How does a protein get a grip on a surface that is part oily and part charged? Our target is a bacterial heavy metal-associated domain protein, and the site brings together hydrophobic helical residues, lysine-rich strands and acidic loops. A binder must cover the hydrocarbon without stranding charges or backbone groups away from water. Ours is a nanobody of 125 residues.

The target sequence: MKKVYKIEVDCANCANKIQDAVEKIEGVEAAKINFMLQKLTVTYAEGVDVKLKLDEIVKLAKKIEPDFVLN

The starting nanobody: QVQLVESGGGSVQAGGSLRLSCAASGSTDSNWAFGWFRQAPGKEREGVAALNPGRGKTYYADSVKGRFTVSLDNAKNTVYLQMNSLKPEDTALYYCAAWLAVPGYESDGEEIVYWGQGTQVTVSA

Backbone model:
């Protein structure tokens, strides 16, 4: 299942670090941040609780970049 | 539906300046973001600059920071890209783009981005 989220991230390198970390999360098959569009696309594995996994993703992203926001 | 028409491209020597314009028609408001993308021969299209009016934010590729400035004239519904200190590496077809940047929106599918036809920028040494 693929979901697209609106985000805020202020630097391209920060966006790349977050993307790399999120795509390694168990239950995440793919992750892509489009820096210009300020969007995060996540492909979730079958059977994943998307709401709980999203909370995990946001917490990880904020550890990498405290200014990260998911809208 | 949004329609975008770029203008202002041309040929310039390295170190020169150009200003690209993108006239937007259709229904746009503060929920819309705008950007400039470029594609050089044999390369993938890359993001250059973006502006989110609702957040008051601008974003730039590292390769153009300090040289390029994106702006919006609300009265004319026109997005500009001021390009200074141009380099031969900036040679590309430049596209204006628009998309919805509404907070809290999520989509089960693909993002919808509206594109202009492109305007050529050629920078000679």
């Amino acid at each position: 299942m693929k979901k697209v989220y609106k985000i805020e991230v202020d630097c391209a390198n920060c966006a790349n670090k977050i993307q790399d970390a999120v795509e390694k999360i168990e239950g995440v098959e793919a992750a892509k941040i489009n820096f210009m569009l300020q969007k995060l696309t996540v492909t979730y594995a079958e059977g994943v609780d998307v709401k709980l996994k999203l909370d995990e993703i946001v917490k990880l992203a904020k550890k990498i970049e405290p200014d990260f926001v998911l809208n | 539906q949004v329609q975008l028409v770029e203008s202002g491209g041309g040929s310039v020597q390295a170190g020169g300046s150009l200003r690209l314009s993108c006239a937007a028609s259709g229904s746009t408001d503060s929920n819309w973001a705008f950007g400039w993308f470029r594609q050089a021969p044999g390369k993938e299209r890359e993001g250059v600059a973006a502006l989110n009016p609702g957040r008051g934010k601008t974003y730039y590729a590292d390769s153009v920071k300090g040289r390029f400035t994106v702006s919006l004239d609300n009265a004319k519904n026109t997005v500009y890209l001021q390009m200074n200190s141009l380099k031969p590496e900036d040679t590309a077809l430049y596209y204006c783009a628009a998309w919805l940047a509404v907070p809290g929106y999520e989509s089960d599918g693909e993002e919808i981005v509206y594109w202009g036809q492109g305007t050529q920028v050629t920078v000679s040494a």

Every structure and outcome here is a computer prediction, with nothing measured. Residues are numbered sequentially along each chain, without an antibody numbering scheme.

At the outset, the binder's framework Phe37 and CDR2 loop meet the target's helical Phe35 and Met36, while CDR2 also reaches the acidic Glu8 and Asp10. CDR3 extends from the target's Leu37 to the strand running from Lys3 to Lys6. A script picks the replacements, and each trial builds on the best design so far.

## Trial 1: Trp99Phe

For Trp99Phe, the model expects binding to fall sharply. The binder's Trp99, in CDR3, rests against the target's Met36 and Leu37. With phenylalanine there is no reliable bound arrangement to inspect, but plausibly the smaller ring covers too little of this hydrophobic patch. We keep tryptophan.

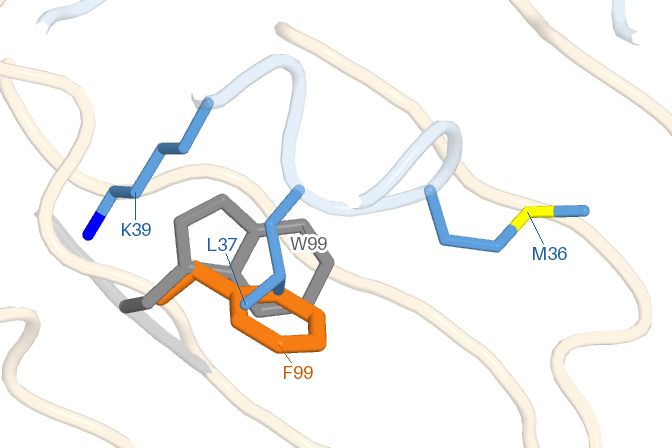
Trp99Phe is overlaid on the earlier pose near target Met36, Leu37 and Lys39, with the old side chain gray, the new one orange and the target's residues blue. Here and below, any dashes link polar atoms that lie close in one sampled model; some don't hold up in repeat predictions, and the text doesn't count them.

## Trial 2: Val113Tyr

Per the model, Val113Tyr probably impairs recognition of the target. Either side chain at this CDR3 position touches the target's Leu37, but with tyrosine the binder's Trp99 loses the target's Met36. The bulkier ring may disturb its neighbor's fit, and valine stays.

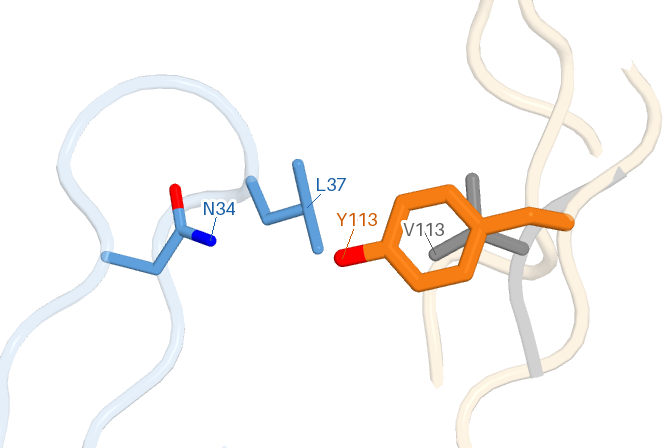
Val113Tyr is shown with target Asn34 and Leu37.

## Trial 3: Ala50Pro and Pro103Val

As a result of Ala50Pro and Pro103Val, predicted affinity decreases steeply. Beforehand, Ala50 in CDR2 touches the target's Met36, and Pro103 in CDR3 touches its Asn71. Afterward, the model cannot place the binder with confidence. Adding or removing proline changes the shapes a backbone can take, so either replacement could be responsible. Both are dropped.

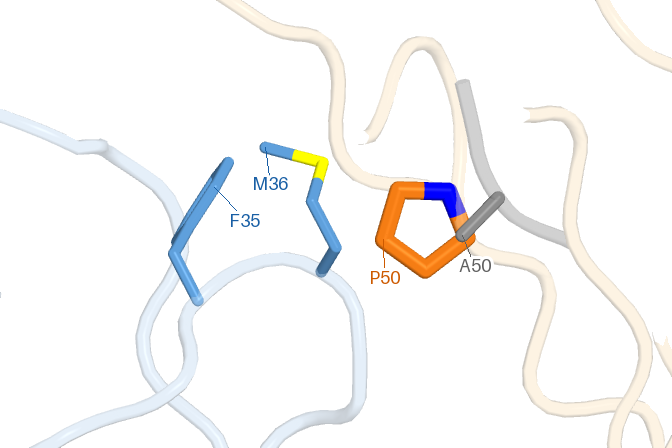
Ala50Pro is shown with target Phe35 and Met36.

## Trial 4: Tyr105Arg

Here Tyr105Arg keeps predicted binding about steady. The CDR3 tyrosine lies against the target's Lys6, whereas arginine finds no lasting partner. The binder's Pro103 takes up contact with Lys6, although hydrogen bonds from its Arg55 and Leu100 disappear. The ring seems dispensable in this setting, but with no gain, the design is unchanged.

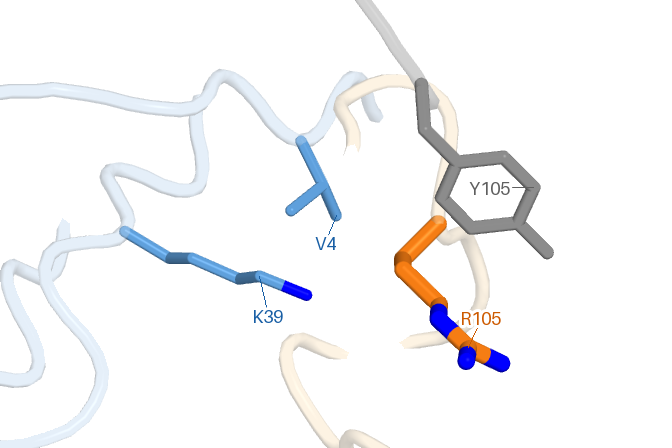
Tyr105Arg is shown near target Val4 and Lys39, with the old binder overlaid on the new pose.

## Trial 5: Ala101Ser and Ser107Thr

Ala101Ser with Ser107Thr leaves the nanobody a stronger binder in the prediction. Both are in CDR3. Position 101 only grazes the target's Lys6, before and after. Thr107 keeps the backbone hydrogen bond to the target's Val4 and adds packing against it, as suits threonine's extra methyl group.

Elsewhere, the binder's Trp99, Leu100 and Gly104 gain hydrogen bonds to the target's Leu37, Lys39 and Asn71, respectively, while those from Arg55 to target Ile7 and Leu100 to target Lys6 go. We cannot divide the credit, and the pair carries forward as the best design so far.

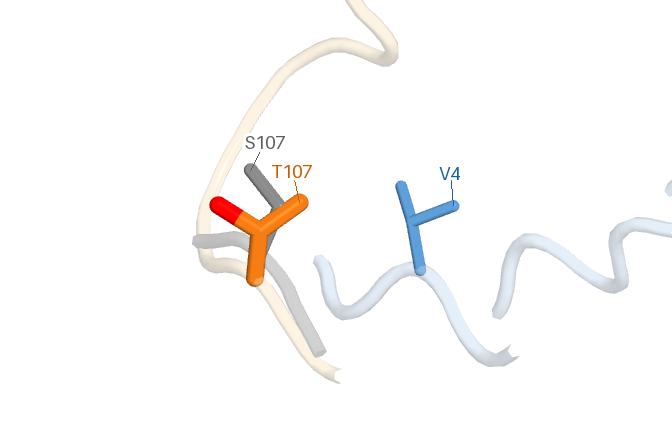
Ser107Thr is shown with target Val4.

## Trial 6: Arg55Ser and Ser101Tyr

In the Arg55Ser and Ser101Tyr variant, the computed bond with the target is weaker than in the best design so far. Arg55, in CDR2, forms a salt bridge with the target's Glu8, which short, neutral serine cannot replace. Tyr101 gains contact with the target's Lys6 and Gln38 and hydrogen-bonds to its Ile7 backbone, but the binder's Tyr105 and Gly109 lose backbone bonds to target Lys6 and Lys2. The losses apparently outweigh the gains, and neither replacement stays.

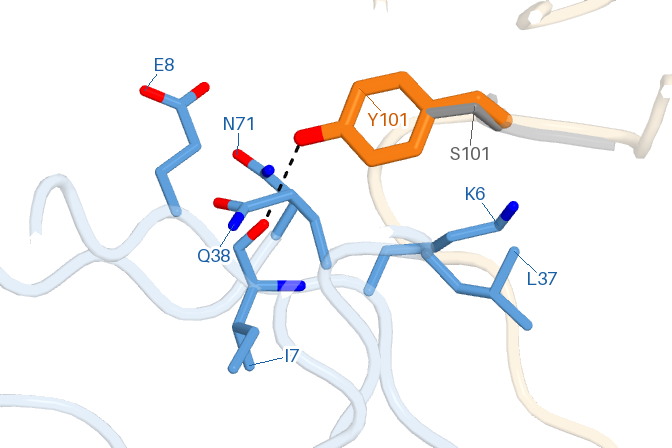
Ser101Tyr is shown with target Lys6, Ile7, Glu8, Leu37, Gln38 and Asn71.

## Trial 7: Pro103Gly and Tyr105Ser

For Pro103Gly with Tyr105Ser, the model expects binding to fall. In the best design so far, Tyr105 lies against the target's Val4, Lys6 and Lys39 and makes a backbone bond with Lys6. Serine trades all this for contact and a hydrogen bond with the target's Asn71. Position 103 makes only glancing contact either way. Lost strand coverage or a floppier loop could explain the drop, and we discard both.

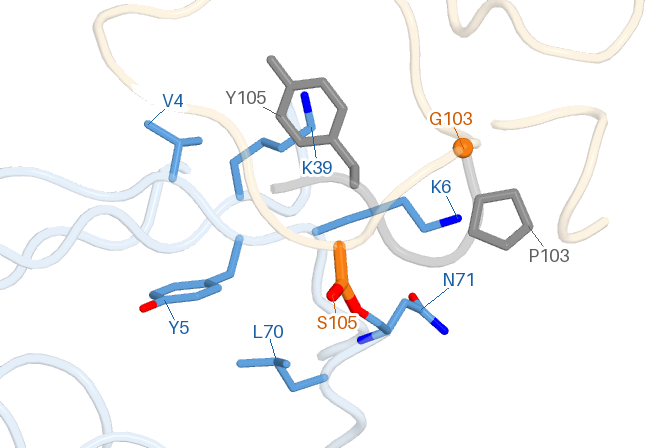
Tyr105Ser and Pro103Gly are shown with target Val4, Tyr5, Lys6, Lys39, Leu70 and Asn71.

## Trial 8: Tyr59Gly, Ser101Arg and Glu111Lys

Per the model, Tyr59Gly, Ser101Arg and Glu111Lys together probably impair recognition severely. Tyr59, in CDR2, normally covers the target's Phe35 and Gln38, while Glu111, in CDR3, touches its Val4 and forms a salt bridge with its Lys39. The variant has no dependable pose. Removing a ring and bringing positive charges toward the target's Lys6 and Lys39 are both plausible causes. None of these is kept.

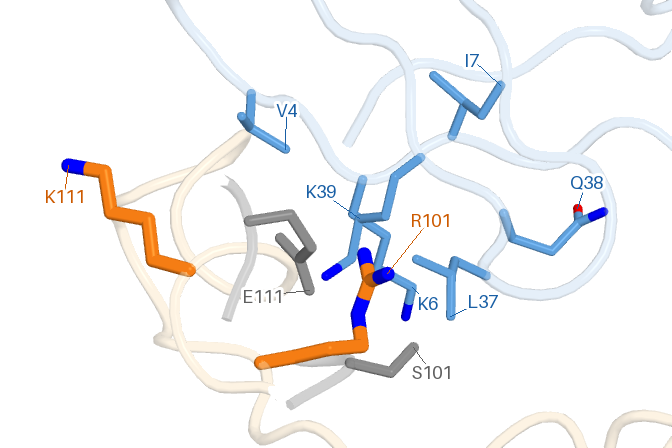
Glu111Lys and Ser101Arg are overlaid on the earlier pose near target Val4, Lys6, Ile7, Leu37, Gln38 and Lys39.

## Trial 9: Glu111Tyr

As a result of Glu111Tyr, predicted affinity decreases greatly. Tyrosine touches the target's Leu37 and Lys39, but gives up the salt bridge and the contact with its Val4. The binder's Trp99, Leu100 and Gly104 also lose their hydrogen bonds. In this version of the loop, the ring seems unable to make up for what it disrupts, so glutamate remains.

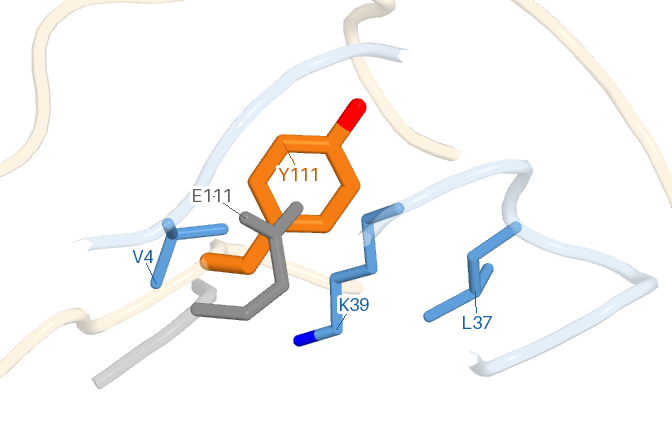
Glu111Tyr is shown with target Val4, Leu37 and Lys39.

## Trial 10: Tyr59Val and Glu106Asn

Here Tyr59Val and Glu106Asn keep modelled binding roughly steady. Valine still reaches the target's Phe35 and Gln38, suggesting that this spot needs no aromatic ring. In CDR3, Asn106 gives up glutamate's salt bridge to the target's Lys3 and contact with its Tyr5, and the binder's Gly104 and Tyr105 lose backbone bonds. The contacts do not explain why this costs so little. The pair is not adopted.

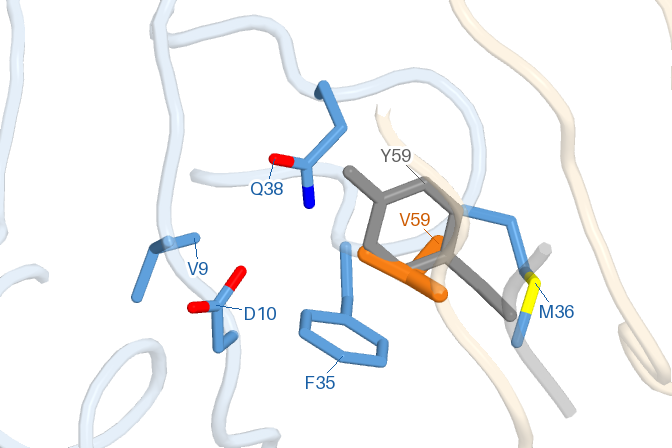
Tyr59Val is shown with target Val9, Asp10, Phe35, Met36 and Gln38.

## Trial 11: Arg55Leu and Tyr59Trp

Arg55Leu with Tyr59Trp leaves the nanobody a weaker predicted binder. Leucine touches the target's Glu8 but cannot pair with its charge. Tryptophan keeps tyrosine's partners, adds the target's Met36, and hydrogen-bonds to the backbone of Phe35 and Met36. Meanwhile, the binder's Ala50 loses Met36, and its Gly104 and Tyr105 lose backbone bonds. Crowding or the missing salt bridge may be to blame, and both replacements are set aside.

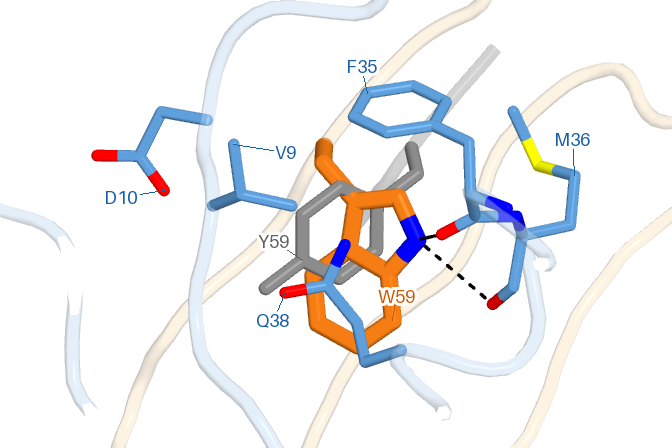
Tyr59Trp is shown with target Val9, Asp10, Phe35, Met36 and Gln38.

## Trial 12: Tyr105Thr

In the Tyr105Thr variant, the predicted bond is weaker than in the best design so far. Where tyrosine spans the target's Val4, Lys6 and Lys39, threonine just brushes Lys6, and the binder's Trp99, Leu100 and Gly104 lose hydrogen bonds. Since arginine was tolerated earlier, a long side chain may help support the loop, though that was a different background. Tyrosine stays.

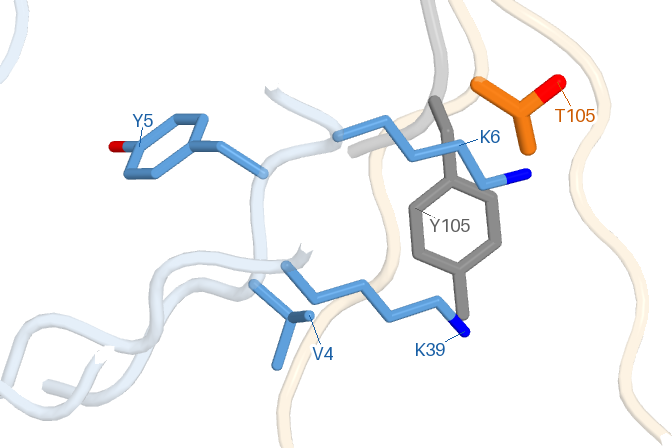
Tyr105Thr is shown with target Val4, Tyr5, Lys6 and Lys39.

## Trial 13: Thr28Ile, Ser101Thr and Tyr105Gly

For Thr28Ile, Ser101Thr and Tyr105Gly, the model expects binding to fall. Position 28, in CDR1, makes no lasting contact either way, and position 101 still only skims the target's Lys6. Gly105 loses all of tyrosine's contacts, and the binder's Glu106 leaves the target's Tyr5. This fits a cost for shrinking position 105, without isolating it. We keep none of them.

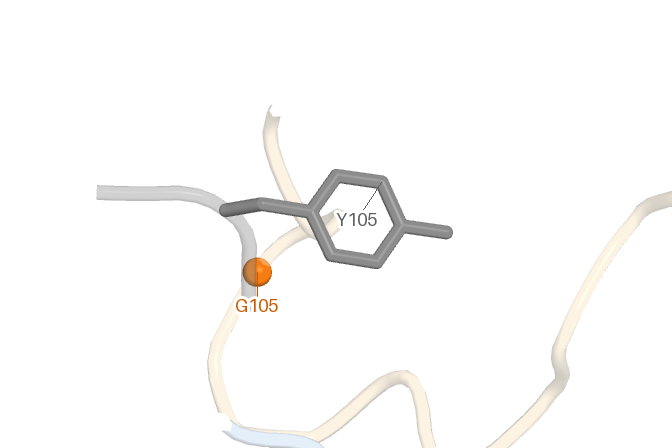
Tyr105Gly is shown with the old binder overlaid on the new pose and no target residue near enough to draw.

## Trial 14: Lys57Arg, Gly109Val and Glu111Tyr

Per the model, Lys57Arg, Gly109Val and Glu111Tyr together probably enhance recognition. Arg57, in CDR2, preserves lysine's salt bridge with the target's Asp10. The binder shifts its pose, and position 109 in CDR3 moves its backbone bond from the target's Lys2 to Val4, with the new valine nestling against Val4, Tyr5 and Lys6. Tyr111 forfeits the salt bridge but contacts the target's Val4, Leu37 and Lys39 and hydrogen-bonds to the backbone of Leu37 and Gln38. The binder's Asp108 gains the target's Tyr5, while Trp99 and Leu100 lose hydrogen bonds.

Remember that Glu111Tyr alone was predicted to be very costly. Perhaps Val109 seats the loop where the ring can fit, although no variant separates its effect from Arg57's. This trio becomes the best design so far.

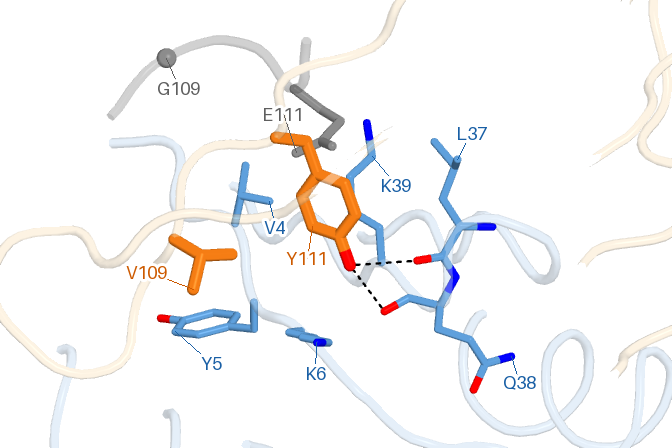
Glu111Tyr and Gly109Val are shown near target Val4, Tyr5, Lys6, Leu37, Gln38 and Lys39, with the old binder overlaid on the new pose.

## Trial 15: Ser101Thr, Val109Gly and Tyr111Glu

As a result of Ser101Thr, Val109Gly and Tyr111Glu, computed affinity decreases sharply. The pose moves again. Gly109 hardly reaches the strand, and Glu111 recovers its salt bridge with the target's Lys39 but loses tyrosine's backbone bonds. The binder's Arg55 also ends up near the like-charged target Lys6. Thr101 remains peripheral, so the result supports the value of Val109 and Tyr111 together, and we reject these replacements.

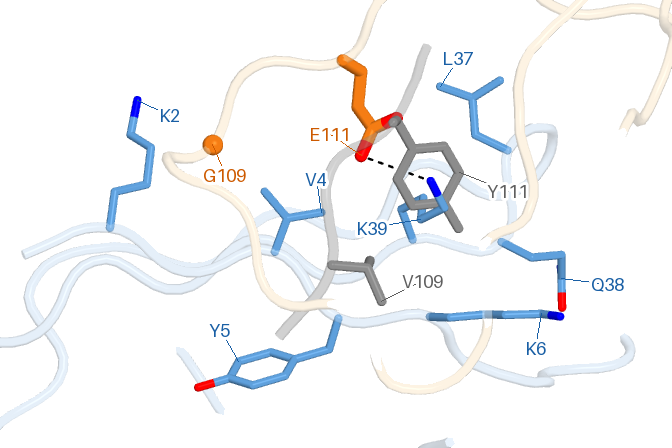
Tyr111Glu and Val109Gly are shown with target Lys2, Val4, Tyr5, Lys6, Leu37, Gln38 and Lys39.

## Trial 16: Pro103Arg

Here Pro103Arg greatly lowers predicted binding. Pro103 by now has no stable contact with the target, and arginine merely grazes the target's Asn71, yet the pose shifts. Direct contacts do not explain the loss. Proline may hold CDR3 in shape, which would also fit the poorer variants carrying valine or glycine here. It stays.

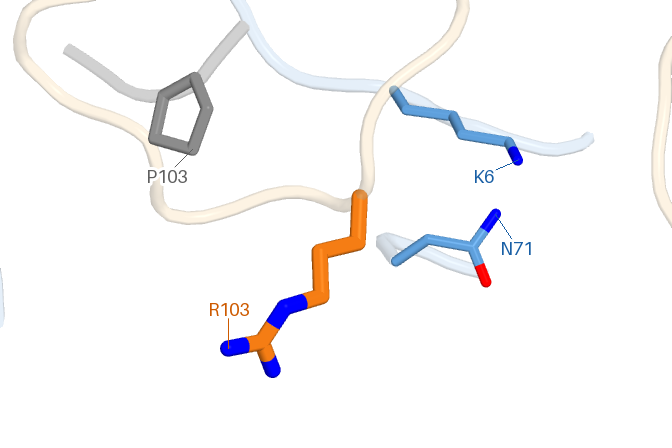
Pro103Arg is shown near target Lys6 and Asn71, with the old binder overlaid on the new pose.

## Trial 17: Tyr59Gln

Tyr59Gln leaves the nanobody a stronger binder, according to the model. Glutamine retains contact with the target's Phe35 and Gln38. Nearby in CDR2, the binder's Asn52 now touches Gln38 and hydrogen-bonds to the target's Met36 backbone. A slimmer, flexible side chain may let the loop settle closer, and we carry it forward.

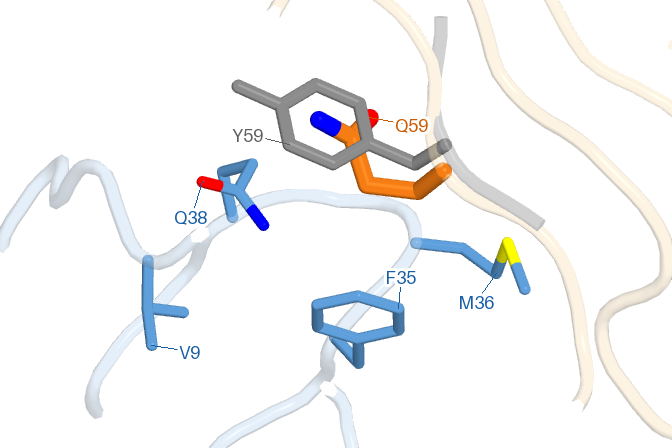
Tyr59Gln is shown with target Val9, Phe35, Met36 and Gln38.

## The overall best design

That variant is the best overall, with a confidently modelled interface and far better predicted binding than the start. It carries Lys57Arg, Tyr59Gln, Ala101Ser, Ser107Thr, Gly109Val and Glu111Tyr.

The final sequence: QVQLVESGGGSVQAGGSLRLSCAASGSTDSNWAFGWFRQAPGKEREGVAALNPGRGRTQYADSVKGRFTVSLDNAKNTVYLQMNSLKPEDTALYYCAAWLSVPGYETDVEYIVYWGQGTQVTVSA

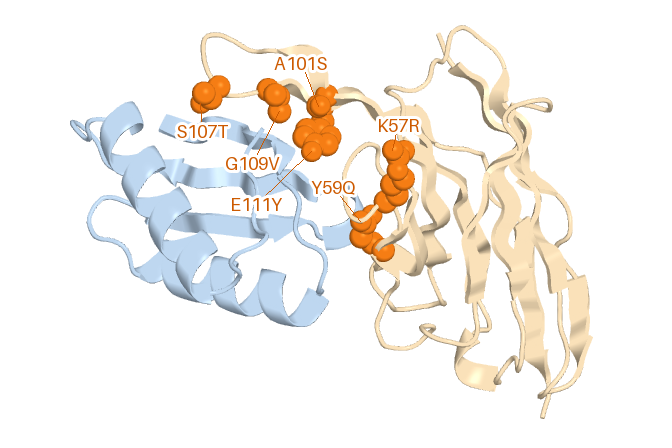
The whole final complex has the target in pale blue, the binder in pale orange, and side chains that differ from the start as orange spheres.

So what does this target want? The predictions favor hydrophobic cover for its helical patch, with the binder's Phe37 and Ala50 against Met36 and the large Trp99 ring against Leu37. Along the target's strands, they favor Val109 and Tyr111 together, combining packing around Val4 with hydrogen bonds to the backbone. At binder position 59, they favor glutamine, which reaches the target's Phe35 and Gln38 while Asn52 bonds alongside. Complementary charges complete the modelled interface, with the binder's Arg55 meeting target Glu8 and Asp10, and its Asp108 meeting target Lys3.

The predictions argue against shrinking the binder's Trp99, putting a bulky ring at 113, replacing Pro103, or installing Tyr111 by itself. Less directly, they discourage removing the charge at 55 and, at least in the intermediate design, using a small residue at 105. Above all, they favor side chains that suit their neighbors in the loop as well as the target.